Interviewer: The target is the bacterial ribosomal silencing factor RsfS: MSTSDSRSREKRPARKVAAAGGAGKPVADASSAELAREAAQHALAKKAEDLVVLDLRTLSPIADFFVIATGLSDVHVRAIADSVQEGLLAGSRRAKPWHLEGNDTLRWVLLDYVTVVVHVFQRGTREYYGLERFWGDAPREEIADAPGGAGGAA

The starting design is an 87-residue minibinder: SLPPHFEMMHPMFRLLIRRITRDRELIERAAEEIKERLKKIPKGDGPPTEEELDEFIREAIEVLREFGIEPPPEERLKRIFRRFLRR

Structure prediction before any mutation:
Amino acid sequence: MSTSDSRSREKRPARKVAAAGGAGKPVADASSAELAREAAQHALAKKAEDLVVLDLRTLSPIADFFVIATGLSDVHVRAIADSVQEGLLAGSRRAKPWHLEGNDTLRWVLLDYVTVVVHVFQRGTREYYGLERFWGDAPREEIADAPGGAGGAA
Amino acid sequence: SLPPHFEMMHPMFRLLIRRITRDRELIERAAEEIKERLKKIPKGDGPPTEEELDEFIREAIEVLREFGIEPPPEERLKRIFRRFLRR
Repeated sequence: MSTSDSRSREKRPARKVAAAGGAGKPVADASSAELAREAAQHALAKKAEDLVVLDLRTLSPIADFFVIATGLSDVHVRAIADSVQEGLLAGSRRAKPWHLEGNDTLRWVLLDYVTVVVHVFQRGTREYYGLERFWGDAPREEIADAPGGAGGAA
Repeated sequence: SLPPHFEMMHPMFRLLIRRITRDRELIERAAEEIKERLKKIPKGDGPPTEEELDEFIREAIEVLREFGIEPPPEERLKRIFRRFLRR
């Protein structure tokens, strides 16, 4: 396992990182929160509605965070999900989902980034399942990025 | 097709299994078996009853063991999935 080097006063050969995937984690606690925020930002870039970030770290082993958003139509759900995937791949972590579901129906798309799970629902489907209410005790952040944004979704 | 609250339990179990193993074939087979067992549990139209949830938890533990996946303690699984009793 490589140790971190201080660059402020010492000259050393380039620091080696642990072999990819074998010994080190790609995400720490602060990293999963940052990944969740990035996912939320990319969802909002496509005008996702009613976006909520749930912190599950003290409540469930399933994930560290859920990012839950609403799309208004099949096309909108696809646009949101694509934006999240493209944005996270282009980001500093180059993250790809471990697994995805729901691309065939586009009523509930699930993007599994292991520590962060992104849920993009159509509005009726979100209310029907009520997923976020099951974690009503979770710390949550509601993110509304666009004033008057209800008129902008296509 | 499963009742709504039960439909959500399947993807939640899939997420749980994936935290224990990264073997895609194993995850797919275990998740499918859990889905099939969910279909066989007698159920009403509303949220799961405590008895239905307990039966599901026992079935899920059995599936995990059959696939060589160490299940979390039963009480922890119950805590995770009792959330689906709420409206």

Where do they meet?

Designer: The binder's first helix lies across target strands carrying F66, W108 and D112, between the P61–I62 loop and helical residues including Y129, F134 and W135. Its second helix reaches target W98, and its fourth reaches P61 and F134. All structures and binding changes here are computed, not measured.

Interviewer: After L16I+R83A, does binding go down?

Designer: Yes, predicted binding falls sharply. In the first helix, residue 16 trades target P61 for I62. In the fourth, alanine still touches target F134 but loses arginine's hydrogen bond to that backbone, its contact with W135 and its salt bridge to D137. The pose also shifts, and neither mutation can be blamed alone. The starting design remains the parent sequence.

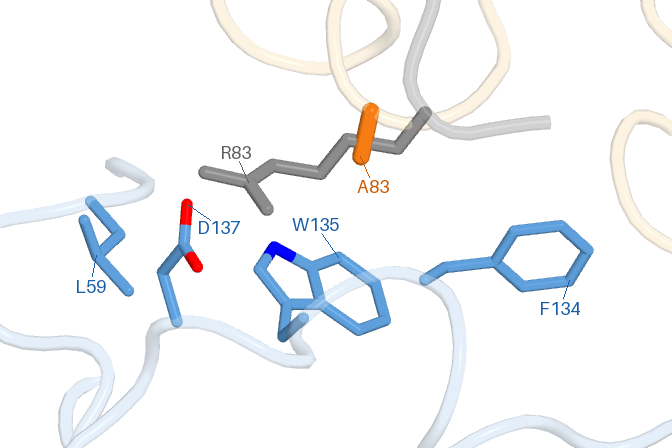
R83A near target L59, F134, W135 and D137, with the old side chain gray, the new one orange and target residues blue. These views use one predicted model apiece and draw its polar contacts as dashes; some don't hold up in repeat predictions, and the text doesn't count them.

Interviewer: What happens if we go with R24K?

Designer: Predicted binding improves. This second-helix residue stays against target W98 but loses a hydrogen bond to its backbone, so the contacts don't explain the gain. K24 joins the parent sequence.

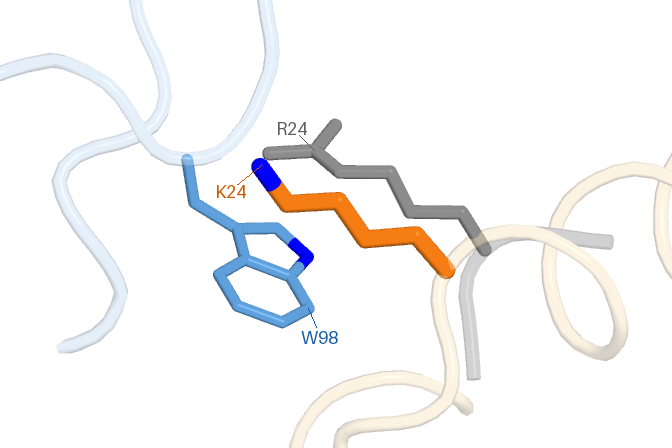
R24K beside target W98.

Interviewer: Say what P4M does to the interaction.

Designer: It loosens the modelled interaction. At the start of the first helix, methionine meets target Y128 and Y129 just as proline does, but binder H5 loses target F134 and binder M12 loses L131. The longer side chain may unsettle its neighbours. P4 stays.

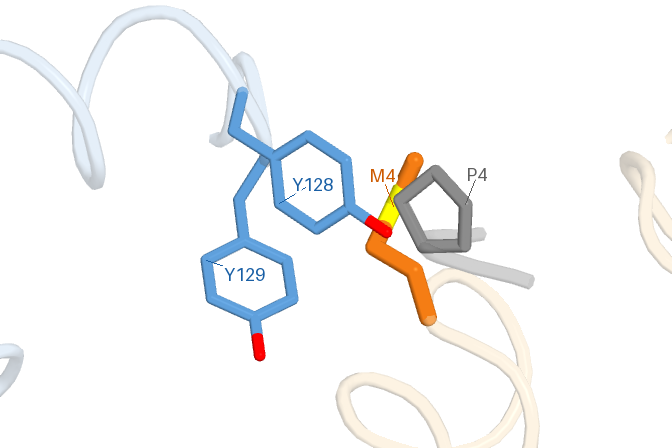
P4M with target Y128 and Y129.

Interviewer: Would you expect I27L to destabilise the complex?

Designer: Yes, I would expect that. Isoleucine in the second helix only grazes target W98, and leucine makes no lasting contact. Binder M12 also loses target I62, while L16 gains it. Moving the side chain's branch may spoil a marginal fit, so I27 stays.

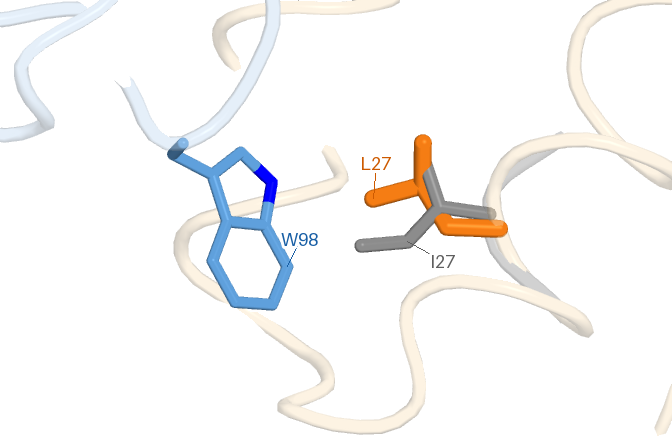
I27L near target W98.

Interviewer: Up, down or flat: binding after P11T?

Designer: Up, in the prediction. Both residues rest against target W108, and binder L16 gains contact with I62. Proline lacks the backbone NH that hydrogen-bonds within a helix, so threonine plausibly lets the first helix settle better. T11 is carried forward.

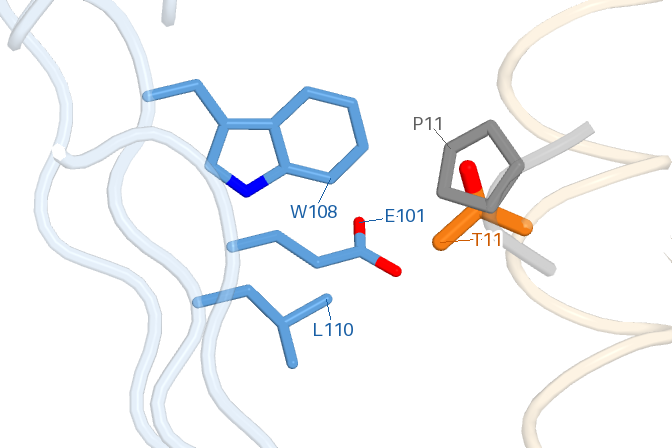
P11T with target E101, W108 and L110.

Interviewer: Would ordering L15F+R83K give me a better binder?

Designer: No, a much worse one is predicted. In the middle of the first helix, phenylalanine keeps leucine's target partners I62, F66 and V117 and adds L110, D112 and H119, possibly crowding the site. Lysine keeps the salt bridge to target D137 but loses F134 and W135. Either could be responsible, and both are dropped.

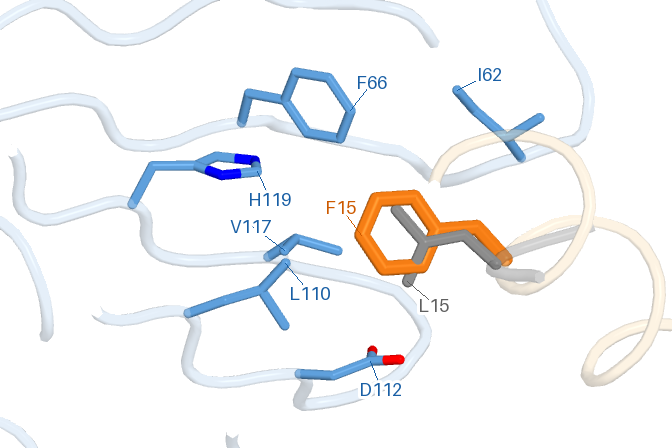
L15F among target I62, F66, L110, D112, V117 and H119.

Interviewer: Does binding drop after R14K+R18Y?

Designer: No, it is predicted to stay level. Both sit in the first helix. Lysine preserves the salt bridge to target E101. Tyrosine gives up arginine's bridge to target D112 and backbone hydrogen bonds to I62 and V114, but keeps W98 and bonds to H99. Binder R19 takes over D112 and V114, which may compensate. The parent sequence is unchanged.

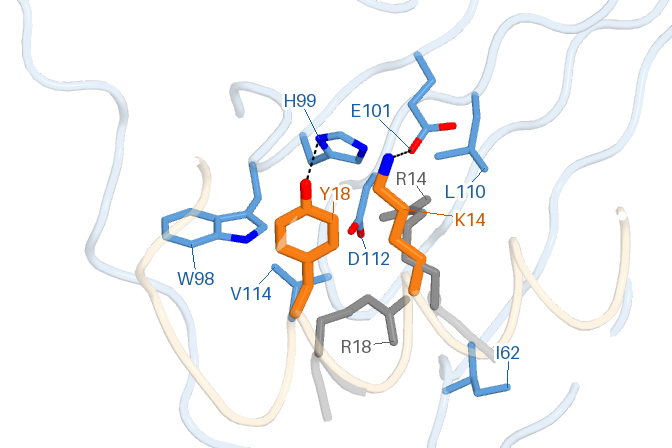
R14K+R18Y with target I62, W98, H99, E101, L110, D112 and V114.

Interviewer: What happens with H5A+M12H?

Designer: Modelled binding improves. In the first helix, alanine still reaches target F134. Histidine keeps methionine's contacts with target I62, F66 and W135, loses L131, and adds a hydrogen bond to W135. A ring with polar nitrogens may suit this aromatic patch, though the trial doesn't separate the mutations. Both enter the parent sequence.

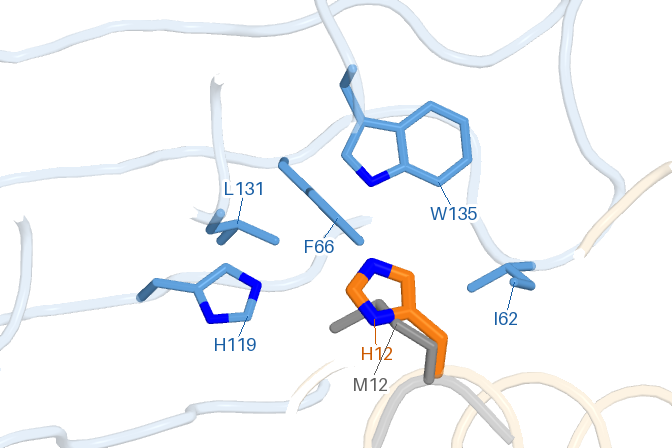
M12H among target I62, F66, H119, L131 and W135.

Interviewer: What does A5Q+T11P do to the interaction?

Designer: It loosens it greatly, by prediction. Residue 5 still touches target F134 and residue 11 still touches W108, so the contacts say little. Proline's return is a reasonable suspect, given the earlier gain from removing it, but glutamine may contribute. Neither is kept.

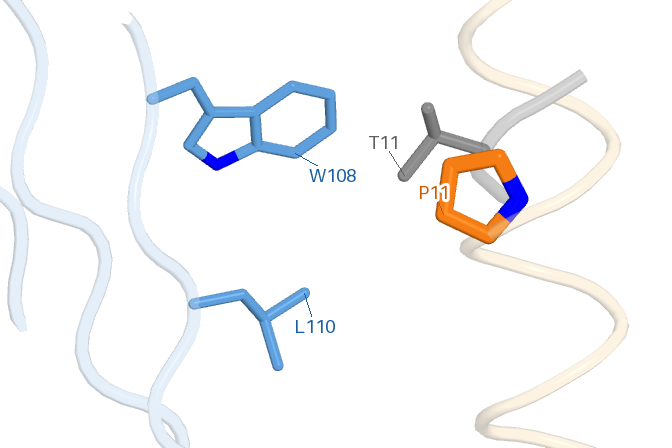
T11P beside target W108 and L110.

Interviewer: Would you expect R22K+K24R to destabilise the complex?

Designer: No, its stability is expected to stay about the same. In the loop after the first helix, R22 lies against target V114, whereas lysine only brushes V114 and W98. In this background, either residue at 24 touches target W98 and hydrogen-bonds to its backbone. Both swaps preserve charge, and the parent sequence stands.

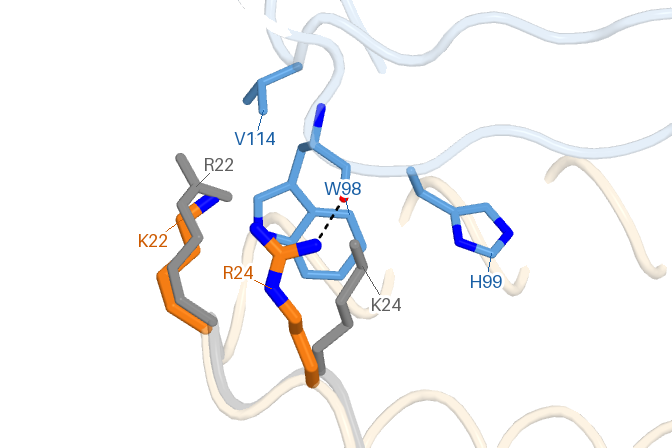
R22K+K24R near target W98, H99 and V114.

Interviewer: Up, down or flat after E7Q+T11P?

Designer: Far down, as computed. Glutamine in the first helix adds a hydrogen bond to target Y129, and proline still meets W108, but binder H12 loses target F66 and R22 loses V114. Both pairs that restore P11 fare badly, which suggests proline hinders this helix. E7 and T11 stay.

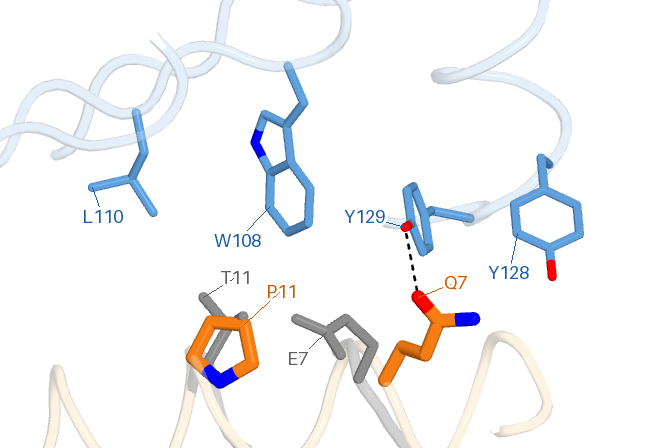
E7Q+T11P with target W108, L110, Y128 and Y129.

Interviewer: Would F13M give me a better binder?

Designer: No, the prediction is an equivalent one. Although this position is in the first helix, neither side chain makes steady contact with the target, which probably explains the indifference. F13 stays.

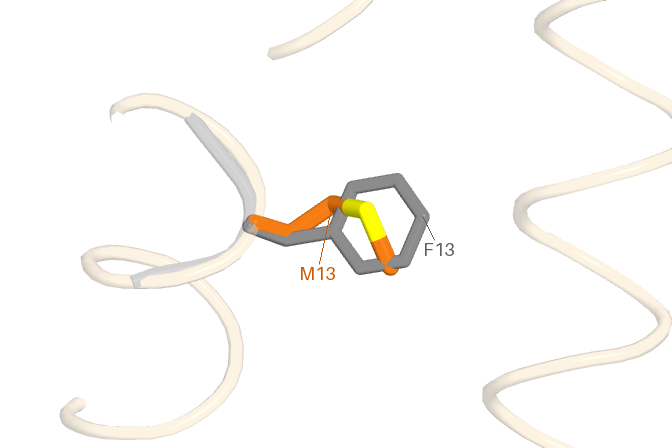
F13M, with the old binder laid onto the new pose and no target residue close enough to draw.

Interviewer: Does binding go down after R83M?

Designer: No, predicted binding holds level. Methionine loses the salt bridge to target D137 and the hydrogen bond to the F134 backbone, but keeps W135. Alanine and lysine both lose W135 in their paired trials, so that nonpolar contact may matter more than charge, though their partner mutations cloud the comparison. R83 stays.

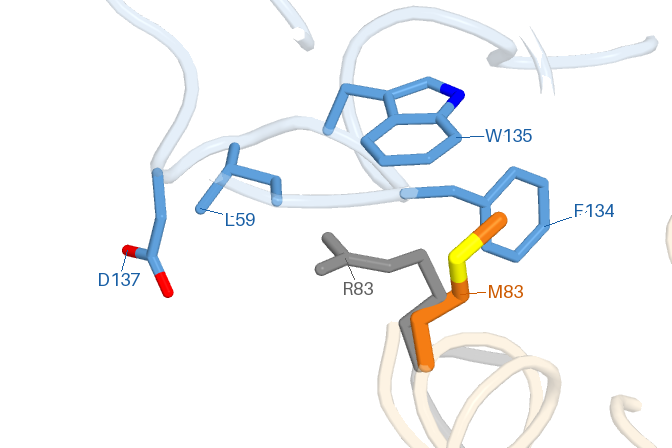
R83M near target L59, F134, W135 and D137.

Interviewer: What happens if we go with I17L+T21A?

Designer: Computed binding improves. Neither position, in the first helix and the following loop, steadily touches the target before or after. Elsewhere, binder L15 gains target D112 and binder E28 bonds to H99, while R19 and R22 lose some packing. The effect is presumably indirect, perhaps through the binder's own shape, and can't be assigned to one mutation. Both are carried forward.

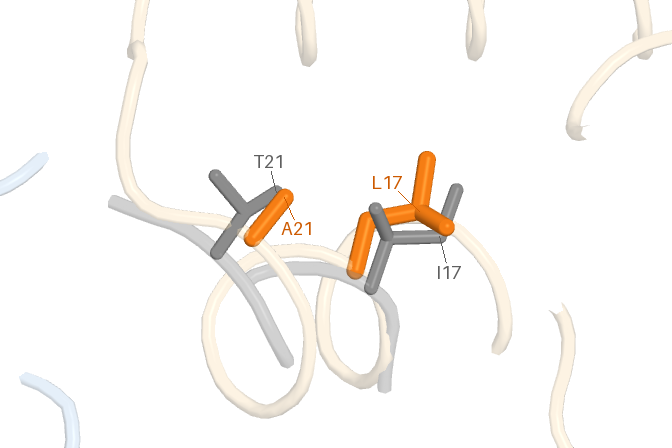
I17L+T21A, with no target residue close enough to draw.

Interviewer: Say what P4A does to the interaction.

Designer: Nothing notable; the modelled interaction holds. Alanine keeps proline's contacts with target Y128 and Y129, and binder R14 gains a hydrogen bond to H99. Since methionine does worse here, compactness may matter more than the ring. P4 stays.

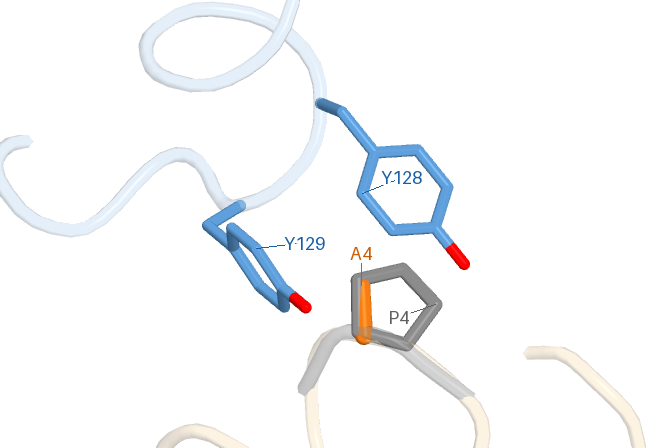
P4A with target Y128 and Y129.

Interviewer: Which design is best overall?

Designer: The one carrying H5A+P11T+M12H+I17L+T21A+R24K, predicted to bind far better than the start, with a confidently modelled interface.

Its sequence is: SLPPAFEMMHTHFRLLLRRIARDKELIERAAEEIKERLKKIPKGDGPPTEEELDEFIREAIEVLREFGIEPPPEERLKRIFRRFLRR

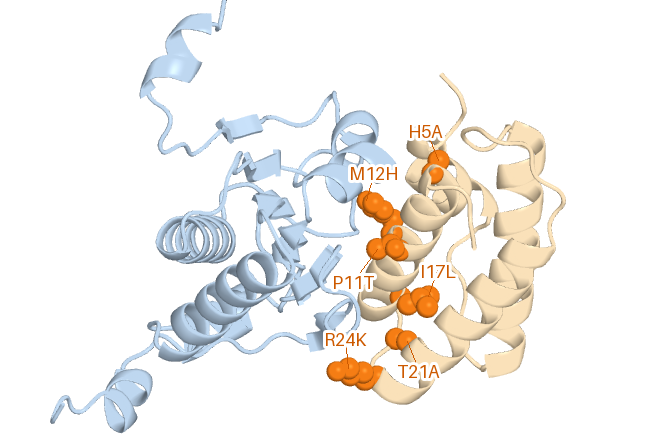
The whole final complex, with the target pale blue, the binder pale orange and side chains that differ from the start as orange spheres.

Interviewer: What does this target want from a binder?

Designer: The predictions favor a first helix with a largely nonpolar face. It has a compact residue at 4 against target Y128 and Y129, M8 among W108, Y129, L131 and F134, threonine at 11 on W108, and leucine at 15 against I62, F66 and V117. Alanine at 5 and histidine at 12, which bonds to target W135, are favored as a pair.

Alongside that face, binder R14 and R18 pair with the target's acidic E101 and D112, although lysine and tyrosine together are tolerated. Binder K24 and I27 cover target W98. In the fourth helix, binder I80 and F84 meet target P61 and F134, while 83 appears to need a long side chain that reaches W135, charged or not. Away from the contacts, leucine at 17 and alanine at 21 are favored together.

The predictions argue against proline at 11, methionine at 4, leucine at 27, and the pairs L16I+R83A and L15F+R83K. An added contact or hydrogen bond is no guarantee of better predicted binding.